The target is an addiction module toxin of the HicA family: MPKPIKLQIVIRVLQEKGFFFVSQKGSHAKFKKDGKPTRVVIVKMSKKEIPFGTFRSILFLSGLKEGDFIGKK

The starting binder is an antibody Fv: VH: QVQLQESGPGLVKPSETLSLTCTVSGGSMSFAYNSWVRQPPGKGLEWIGYIFFGGFTKYNPSLKSRLTISVDMSKSQFSLTLSSATAADTAVYYCARQEFKGERLVIAYWGQGTLVTVSS VL: DIVMTQSPLSLPVTPGEPASISCRSSQSLVSKEGNSDLAWYLQKPGQSPQLLIYLGKKRASGVPDRFSGSGSGTDFTLKISRVEAEDVGVYYCMQHKSFPYTFGQGTRLEIK

Modelled complex:
Amino acid sequence: MPKPIKLQIVIRVLQEKGFFFVSQKGSHAKFKKDGKPTRVVIVKMSKKEIPFGTFRSILFLSGLKEGDFIGKK
Amino acid sequence: QVQLQESGPGLVKPSETLSLTCTVSGGSMSFAYNSWVRQPPGKGLEWIGYIFFGGFTKYNPSLKSRLTISVDMSKSQFSLTLSSATAADTAVYYCARQEFKGERLVIAYWGQGTLVTVSS
Amino acid sequence: DIVMTQSPLSLPVTPGEPASISCRSSQSLVSKEGNSDLAWYLQKPGQSPQLLIYLGKKRASGVPDRFSGSGSGTDFTLKISRVEAEDVGVYYCMQHKSFPYTFGQGTRLEIK
Repeated sequence: MPKPIKLQIVIRVLQEKGFFFVSQKGSHAKFKKDGKPTRVVIVKMSKKEIPFGTFRSILFLSGLKEGDFIGKK
Repeated sequence: QVQLQESGPGLVKPSETLSLTCTVSGGSMSFAYNSWVRQPPGKGLEWIGYIFFGGFTKYNPSLKSRLTISVDMSKSQFSLTLSSATAADTAVYYCARQEFKGERLVIAYWGQGTLVTVSS
Repeated sequence: DIVMTQSPLSLPVTPGEPASISCRSSQSLVSKEGNSDLAWYLQKPGQSPQLLIYLGKKRASGVPDRFSGSGSGTDFTLKISRVEAEDVGVYYCMQHKSFPYTFGQGTRLEIK
């Protein structure tokens, strides 16, 4: 499913899954989730939608699955 | 520096909706946990809930069924509504801003507080 | 909910003397990294609360070094090495480990 995903959805789902916004530098926001391992995800905030390639990086870094984001509003 | 100011009616009738607004100045509402805390007169503090950019909310379970926190980014404001008010909702209401300090989310900034009385 | 219990509830002190306030949680506040998910706030008369200590022992910006936090697990202490008149108010501990965040009932510090 190579559609872009809305930035708002990505940010909301990350937090629903236990990530907290910790800081922002320029257009990049850092989200962190404590655990084993501790996970850090950087989200570029410059556009309302996130390209599929960037979304795949978010999935990898967060440890979440695409299904965690599908169907979210 | 970030400043928070509560506004809204000081008197609410029982069974009606308690409604407050917090205006944020001196900083952005983006990427902050915009929060509410209350303090019944002469008593301790109770965390109500927060809202984050993108619409993520967390509510105190004791209030969740009556509680809505919302944000208006264009006005730099966030709001609290608490339906079906009772005398137990009489309190000083603080808006607040939770931020990461070190490795934890803490309440870093507080508004001045506004008393809301629920009375006939 | 995690219950936070403070003692004493009222603490009269003489200026220049130390003060100690206890906070106990119904559950451990220690993270896997060894931090304490506990903060201390001071509410001066007629004012809103202000952050004093976070992560159990770290002083917030601008807080004098006469304030210190210690403890771990379920038992925490706020100490004031030398009380000053400006320290009057109600002290609250707060846990931020689990939703909902909860506060102790407060300790009123007063000058004798």

The site to follow spans a target helix bearing L7, Q8, I11, R12, Q15 and E16, strands bearing F20, F21, V22, Q24, F31 and K32, and loops bearing F19, D34, G35, T38 and M45. Binder residues are labelled VH or VL and numbered sequentially along each chain, not by an antibody scheme. None of these binders has been made or tested, so all structures and binding effects are predictions.

The starting Fv has no reliably modelled position on the target. It serves as the running best until a variant improves on it.

The VH F31Y plus VH F52I form of the binder is predicted to grip the target less tightly. One mutation adds a hydroxyl in CDR-H1, and the other trades a ring for a branched side chain in CDR-H2. Neither design docks convincingly, so there are no contacts to interpret, and both mutations are dropped.

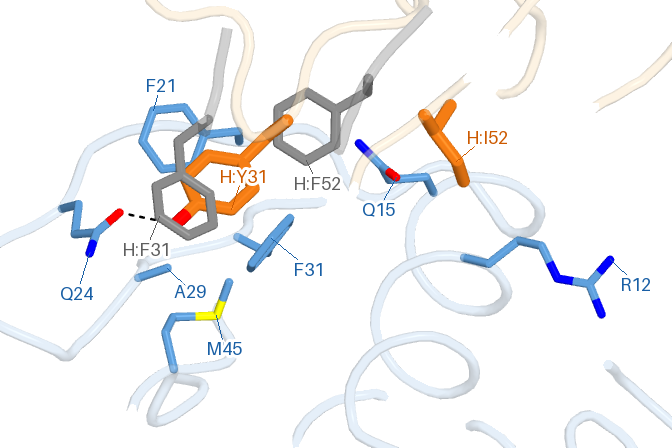
VH F31Y and VH F52I, with old side chains in gray, new ones in orange, and target R12, Q15, F21, Q24, A29, F31 and M45 in blue. Throughout, dashed lines are the polar contacts of just the one model drawn; the discussion ignores those that don't recur across predictions.

The computed effect of VH Y33Q with VH F52L on binding is detrimental. This pair removes an aromatic ring from each of CDR-H1 and CDR-H2. Placement remains uncertain, and the loss cannot be assigned to either mutation.

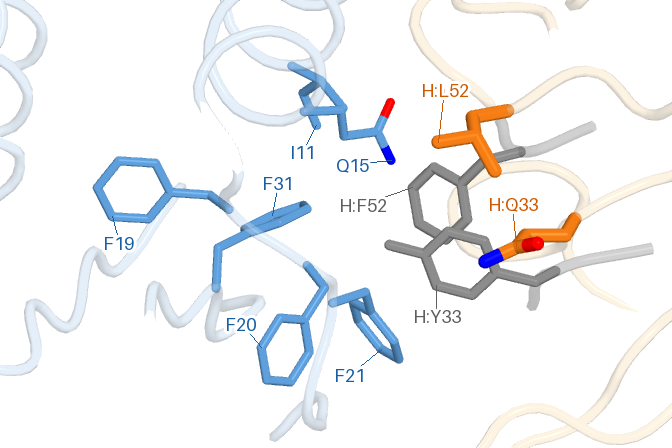
VH Y33Q and VH F52L, shown with target I11, Q15, F19, F20, F21 and F31.

Pairing VH Y33F with VH F56V weakens predicted affinity. CDR-H1 loses a hydroxyl and CDR-H2 loses a ring, but again there is no trustworthy interface to explain the result. The starting Fv remains the running best.

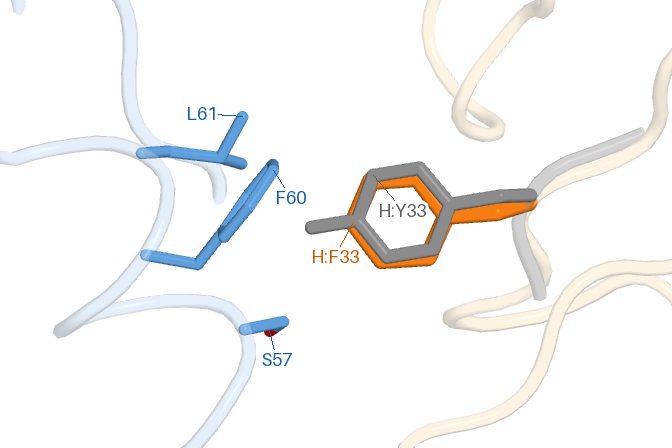
VH Y33F near target S57, F60 and L61, with the old binder overlaid on the variant's position.

The VH L105P form is expected to hold the target more tightly. The Fv now takes a well-defined position, with this CDR-H3 proline against target F20. Proline restricts the backbone and offers a small nonpolar ring, so it may both shape the loop and suit its aromatic neighbour. This variant becomes the running best.

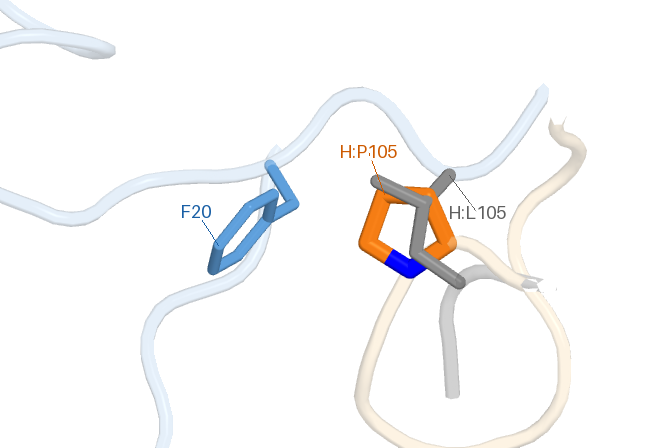
VH L105P beside target F20.

The predicted effect of VH F100W on binding is roughly neutral. In CDR-H3, the phenylalanine lies against target F20, F21 and V22. Tryptophan keeps F20 and V22 but exchanges F21 for target K32. The larger ring seems to redistribute the packing without improving it, and it is not kept.

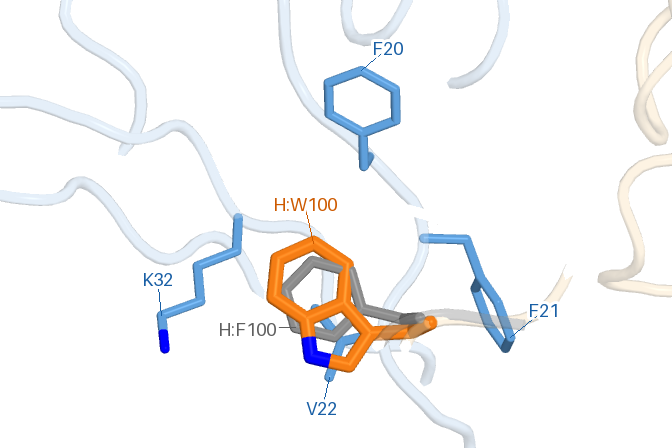
VH F100W with target F20, F21, V22 and K32.

Combining VH G55V with VL K32S improves predicted affinity. In CDR-L1, the lysine only rested against target G35. Serine makes backbone and side-chain hydrogen bonds to target D34, bonds to the backbone of G35, and sits against G35 and K36. A short polar residue plausibly fits this target loop better than a long lysine does.

In CDR-H2, the valine grazes target Q8 and R12 where glycine had no consistent contact, and VH Y33 gains packing against target Q15. The serine shows the richer change in contacts, but the two contributions cannot be separated. Both mutations are carried forward.

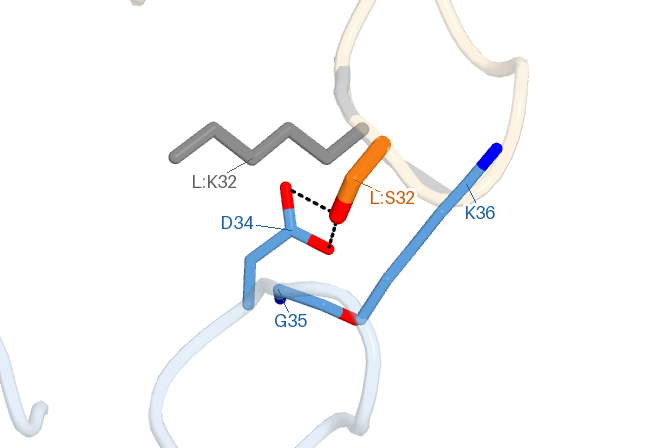
VL K32S with target D34, G35 and K36.

The VH F100Y form is modelled to grip about as tightly as the running best. Phenylalanine here touches target F20, F21, V22 and K32, and tyrosine keeps all but F21. Together with the tryptophan result, this suggests that the position tolerates different aromatic rings. VH F100 stays.

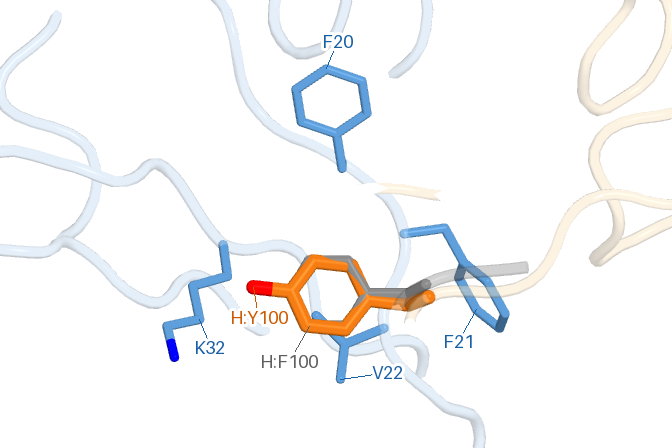
VH F100Y with target F20, F21, V22 and K32.

The effect of VH F100I with VL S31D on predicted binding is strongly detrimental. Beforehand, VH F100 covers the target's strand residues and VL S31, in CDR-L1, brushes target D34. Afterwards, the Fv cannot be placed reliably. Losing the ring could hurt, as could putting one aspartate beside another, but this variant alone cannot distinguish the two.

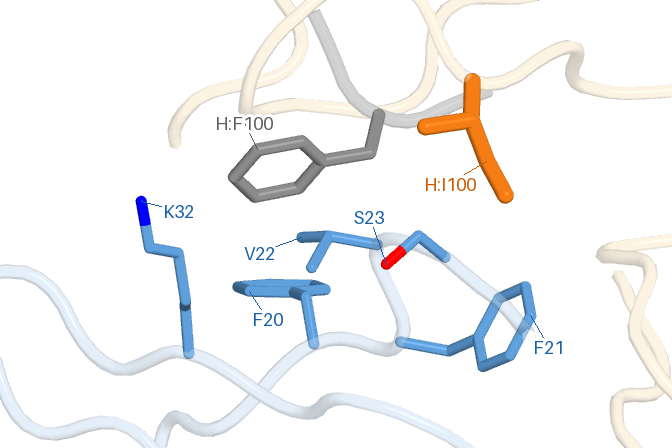
VH F100I with target F20, F21, V22, S23 and K32.

VH G102I weakens computed affinity. The CDR-H3 glycine lightly touches target K32, whereas isoleucine finds no lasting partner. Elsewhere, VH Y33 loses packing against target Q15 and F20, VH F56 moves from target Q15 to Q8 and I11, and VH F31 picks up target A29. Glycine may permit a loop shape that keeps the other CDRs aligned, and it is retained.

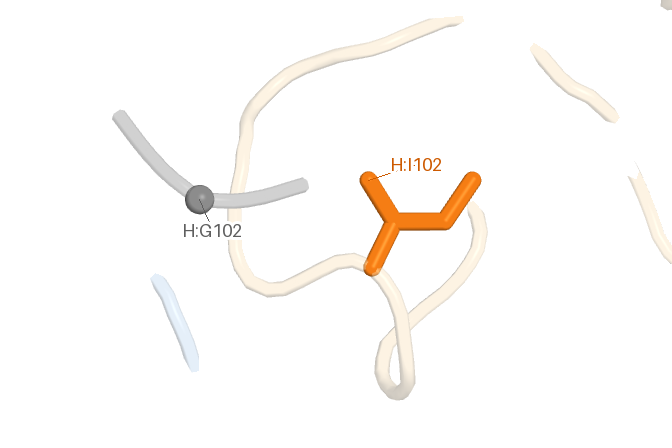
VH G102I, with the old binder overlaid on the variant's position and no target residue near enough to draw.

The VH F56Y form is predicted to grip more tightly. This CDR-H2 ring lies along the target helix, touching R12, Q15 and E16 as phenylalanine, and R12 and Q15 as tyrosine. Next door, VH V55 gains packing against target I11. A hydroxyl may suit these polar surroundings while letting the valine settle, though no new hydrogen bond appears. The mutation joins the running best.

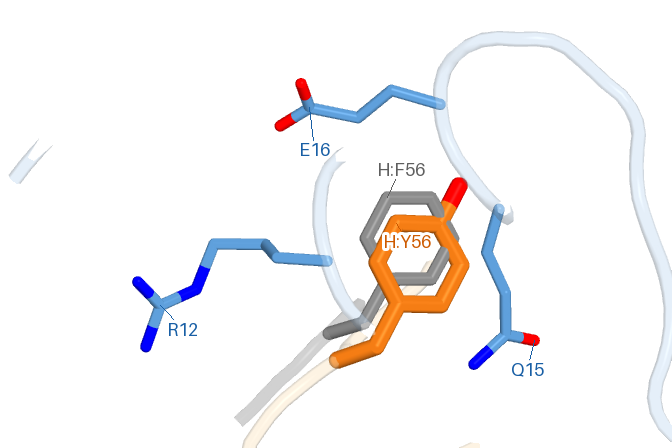
VH F56Y with target R12, Q15 and E16.

The modelled effect of VH F52S on binding is severely detrimental. The phenylalanine bridges the target's helix and strands, contacting I11, Q15, F21 and F31. Serine offers only a hydrogen bond to Q15. VH Y33 also loses its hydrogen bond and packing with target Q15, and VH V55 loses its backbone hydrogen bond to target R12. VH F53 picks up target F21 and F31, but apparently cannot replace the missing ring in this largely hydrophobic patch. The serine is discarded.

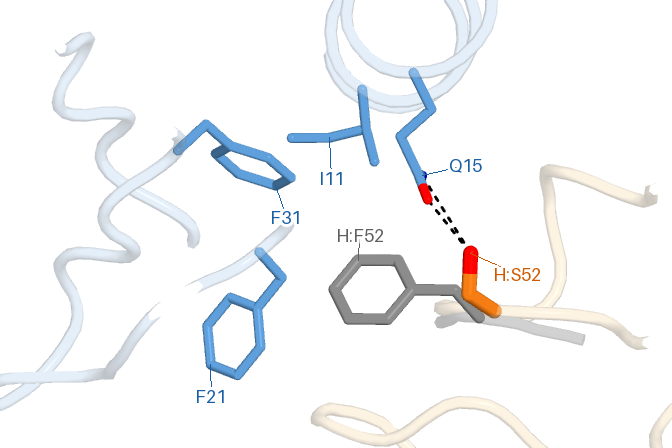
VH F52S with target I11, Q15, F21 and F31.

VH E103K greatly weakens predicted affinity. The CDR-H3 glutamate sits near target D34, another negative charge, so a reversal looks attractive on paper. Yet with lysine the Fv has no dependable docking position. The contacts do not explain why, and the glutamate stays.

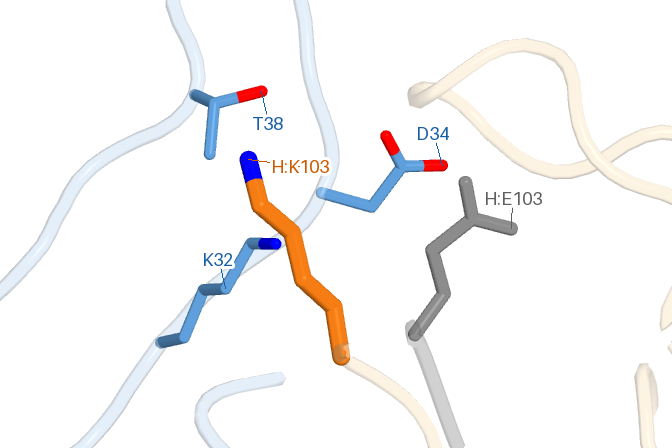
VH E103K near target K32, D34 and T38, with the variant overlaid on the earlier design's position.

The form carrying VH Y56I and VL S32R is expected to grip far less tightly. It gives up both the ring against target R12 and Q15 and the serine bonded to target D34 and G35, and no convincing complex remains. Arginine may be too long for that close approach to the loop, although the lost ring could matter as much. Neither mutation is kept.

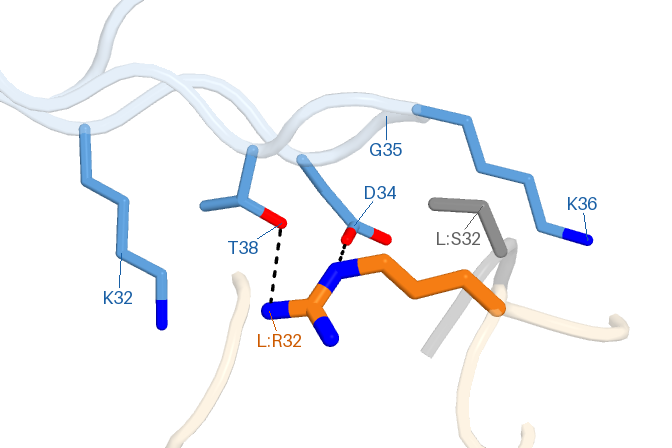
VL S32R with target K32, D34, G35, K36 and T38.

The computed effect of VL F99Y on binding is strongly detrimental. This CDR-L3 residue goes from skimming target F20 to lying against it, while VH F100 loses target F21. Aromatic replacements at VH 100 also lost F21 with no clear penalty, so the contacts do not account for a drop this large. One possibility is that the hydroxyl is poorly accommodated in nonpolar surroundings. VL F99 stays.

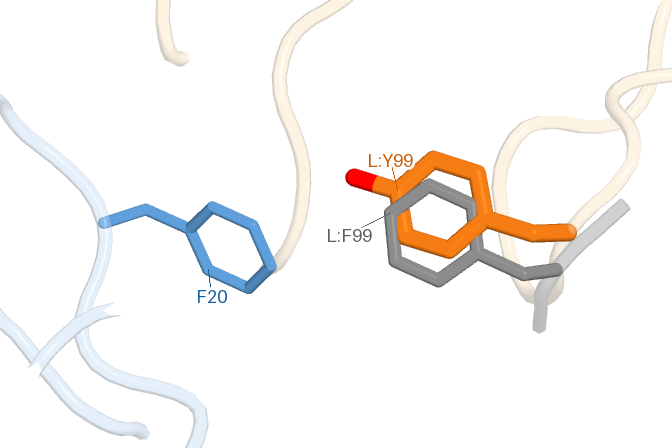
VL F99Y beside target F20.

VH F52S together with VL Y101V weakens predicted affinity. Serine again replaces broad packing with a hydrogen bond to target Q15, with the same losses at VH Y33 and VH V55 and the same gains at VH F53. This time VH V55 also packs against target R12, and the CDR-L3 valine loses the tyrosine's faint contact with target F20. The penalty is milder than for VH F52S alone, so VL Y101V may offset some of it, but the running best is unchanged.

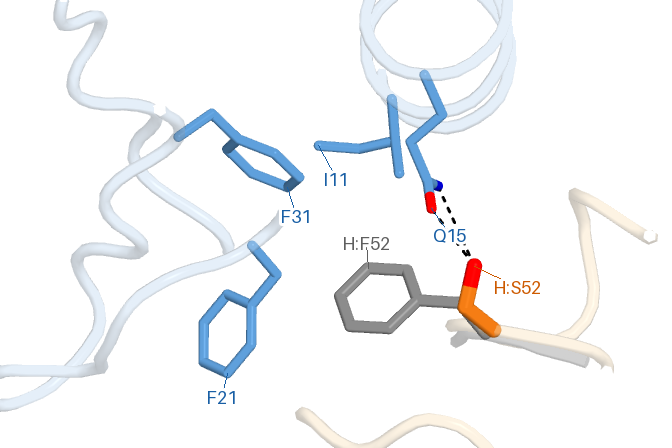
VH F52S in the paired variant, with target I11, Q15, F21 and F31.

The VH R104Y form is predicted to hold the target much less tightly. The CDR-H3 arginine lies against target F20, and with tyrosine the Fv loses its defined placement. Arginine's flexible reach or its charge may matter here, in ways an aromatic ring cannot supply. The arginine is retained.

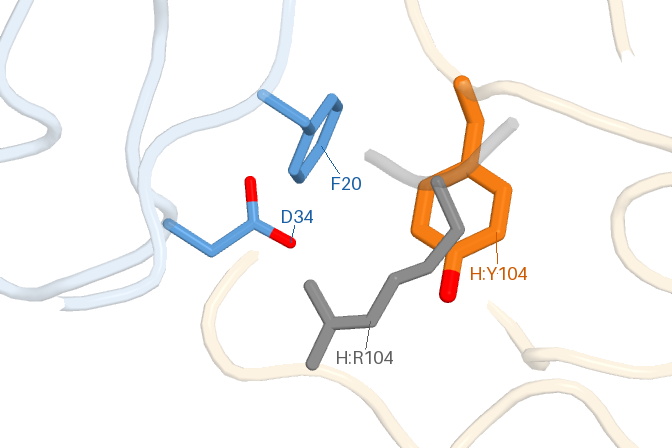
VH R104Y with target F20 and D34.

The predicted effect of VH F31L with VL K97R on binding is favorable. In CDR-H1, leucine keeps the phenylalanine's contacts with target F21, Q24 and M45, so that packing does not require a ring. In CDR-L3, lysine had no stable partner, whereas arginine forms a salt bridge with target D34. VH R104 gains a salt bridge to the same aspartate.

There are trades elsewhere. VH V55 exchanges its backbone hydrogen bond to target R12 for packing, VH Y56 leaves R12, and VH G102 loses a backbone hydrogen bond to target K32. Better charge pairing around D34 is a plausible source of the gain, but neither mutation is tried alone. Both enter the running best.

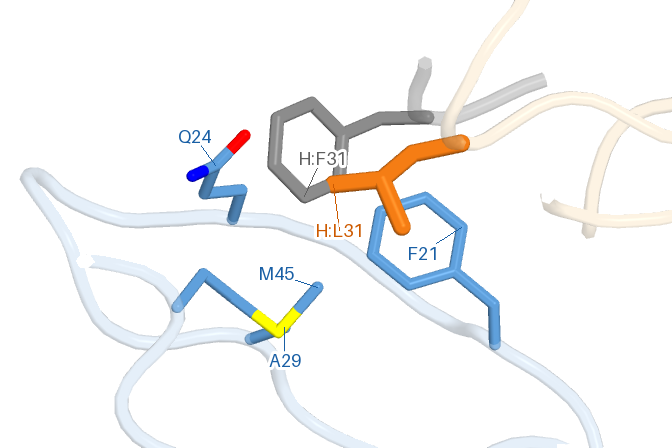
VH F31L with target F21, Q24, A29 and M45.

VH F100I on its own weakens modelled affinity. Isoleucine keeps the contacts with target F21 and V22 but loses F20. Tryptophan and tyrosine both kept F20 and were about neutral, which suggests that reaching this target ring is an important job of an aromatic residue here. The mutation is dropped.

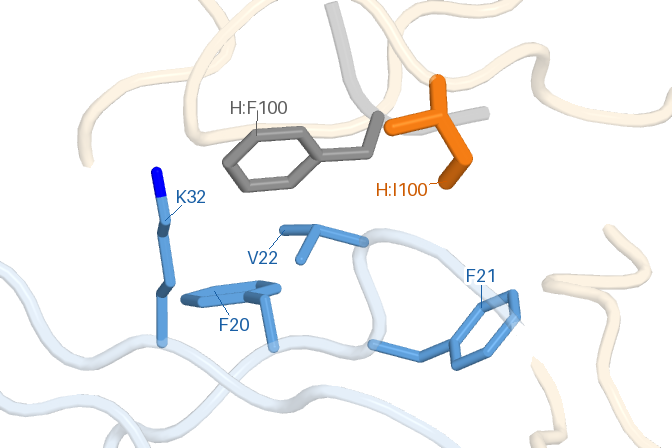
VH F100I with target F20, F21, V22 and K32.

The overall best design carries VH F31L, G55V, F56Y and L105P, plus VL K32S and K97R. It has a confidently modelled interface and is predicted to bind far better than the starting Fv.

Its sequence is: VH: QVQLQESGPGLVKPSETLSLTCTVSGGSMSLAYNSWVRQPPGKGLEWIGYIFFGVYTKYNPSLKSRLTISVDMSKSQFSLTLSSATAADTAVYYCARQEFKGERPVIAYWGQGTLVTVSS VL: DIVMTQSPLSLPVTPGEPASISCRSSQSLVSSEGNSDLAWYLQKPGQSPQLLIYLGKKRASGVPDRFSGSGSGTDFTLKISRVEAEDVGVYYCMQHRSFPYTFGQGTRLEIK

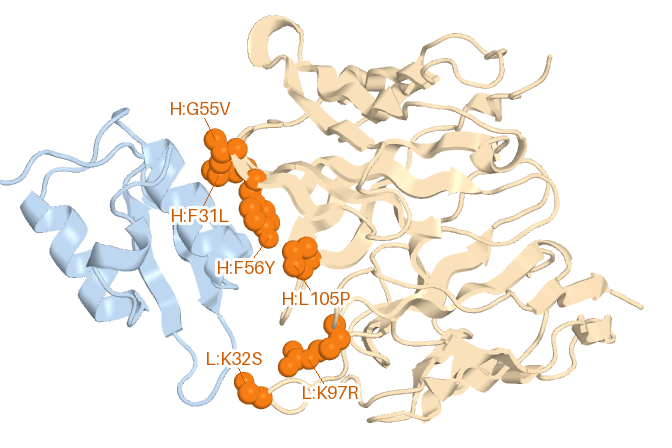
The whole final complex, with the target in pale blue, the binder in pale orange, and side chains that differ from the start as orange spheres.

Against this target, the predictions favor nonpolar cover where the helix meets the strands. That means a phenylalanine at VH 52 over target I11, F21 and F31, flanked by VH F53 against target L7, I11 and M45 and by a hydrophobic residue such as leucine at VH 31. Along the helix they favor the combination of a compact valine at VH 55 and tyrosines at VH 56 and VH 33, the latter hydrogen bonding to target Q15 and the backbone of F21.

Around target F20, they favor an aromatic ring at VH 100, arginine at VH 104, proline at VH 105 and phenylalanine at VL 99. The target's D34 region takes polar partners: a small hydrogen-bonding residue at VL 32 and arginines at VL 97 and VH 104, with VL E33 pairing with target K32.

The changes predicted to be worth avoiding are shrinking VH 52 to serine, putting isoleucine at VH 100 or VH 102, putting tyrosine at VH 104 or VL 99, and turning VH E103 into lysine, however inviting the nearby negative charge makes it look.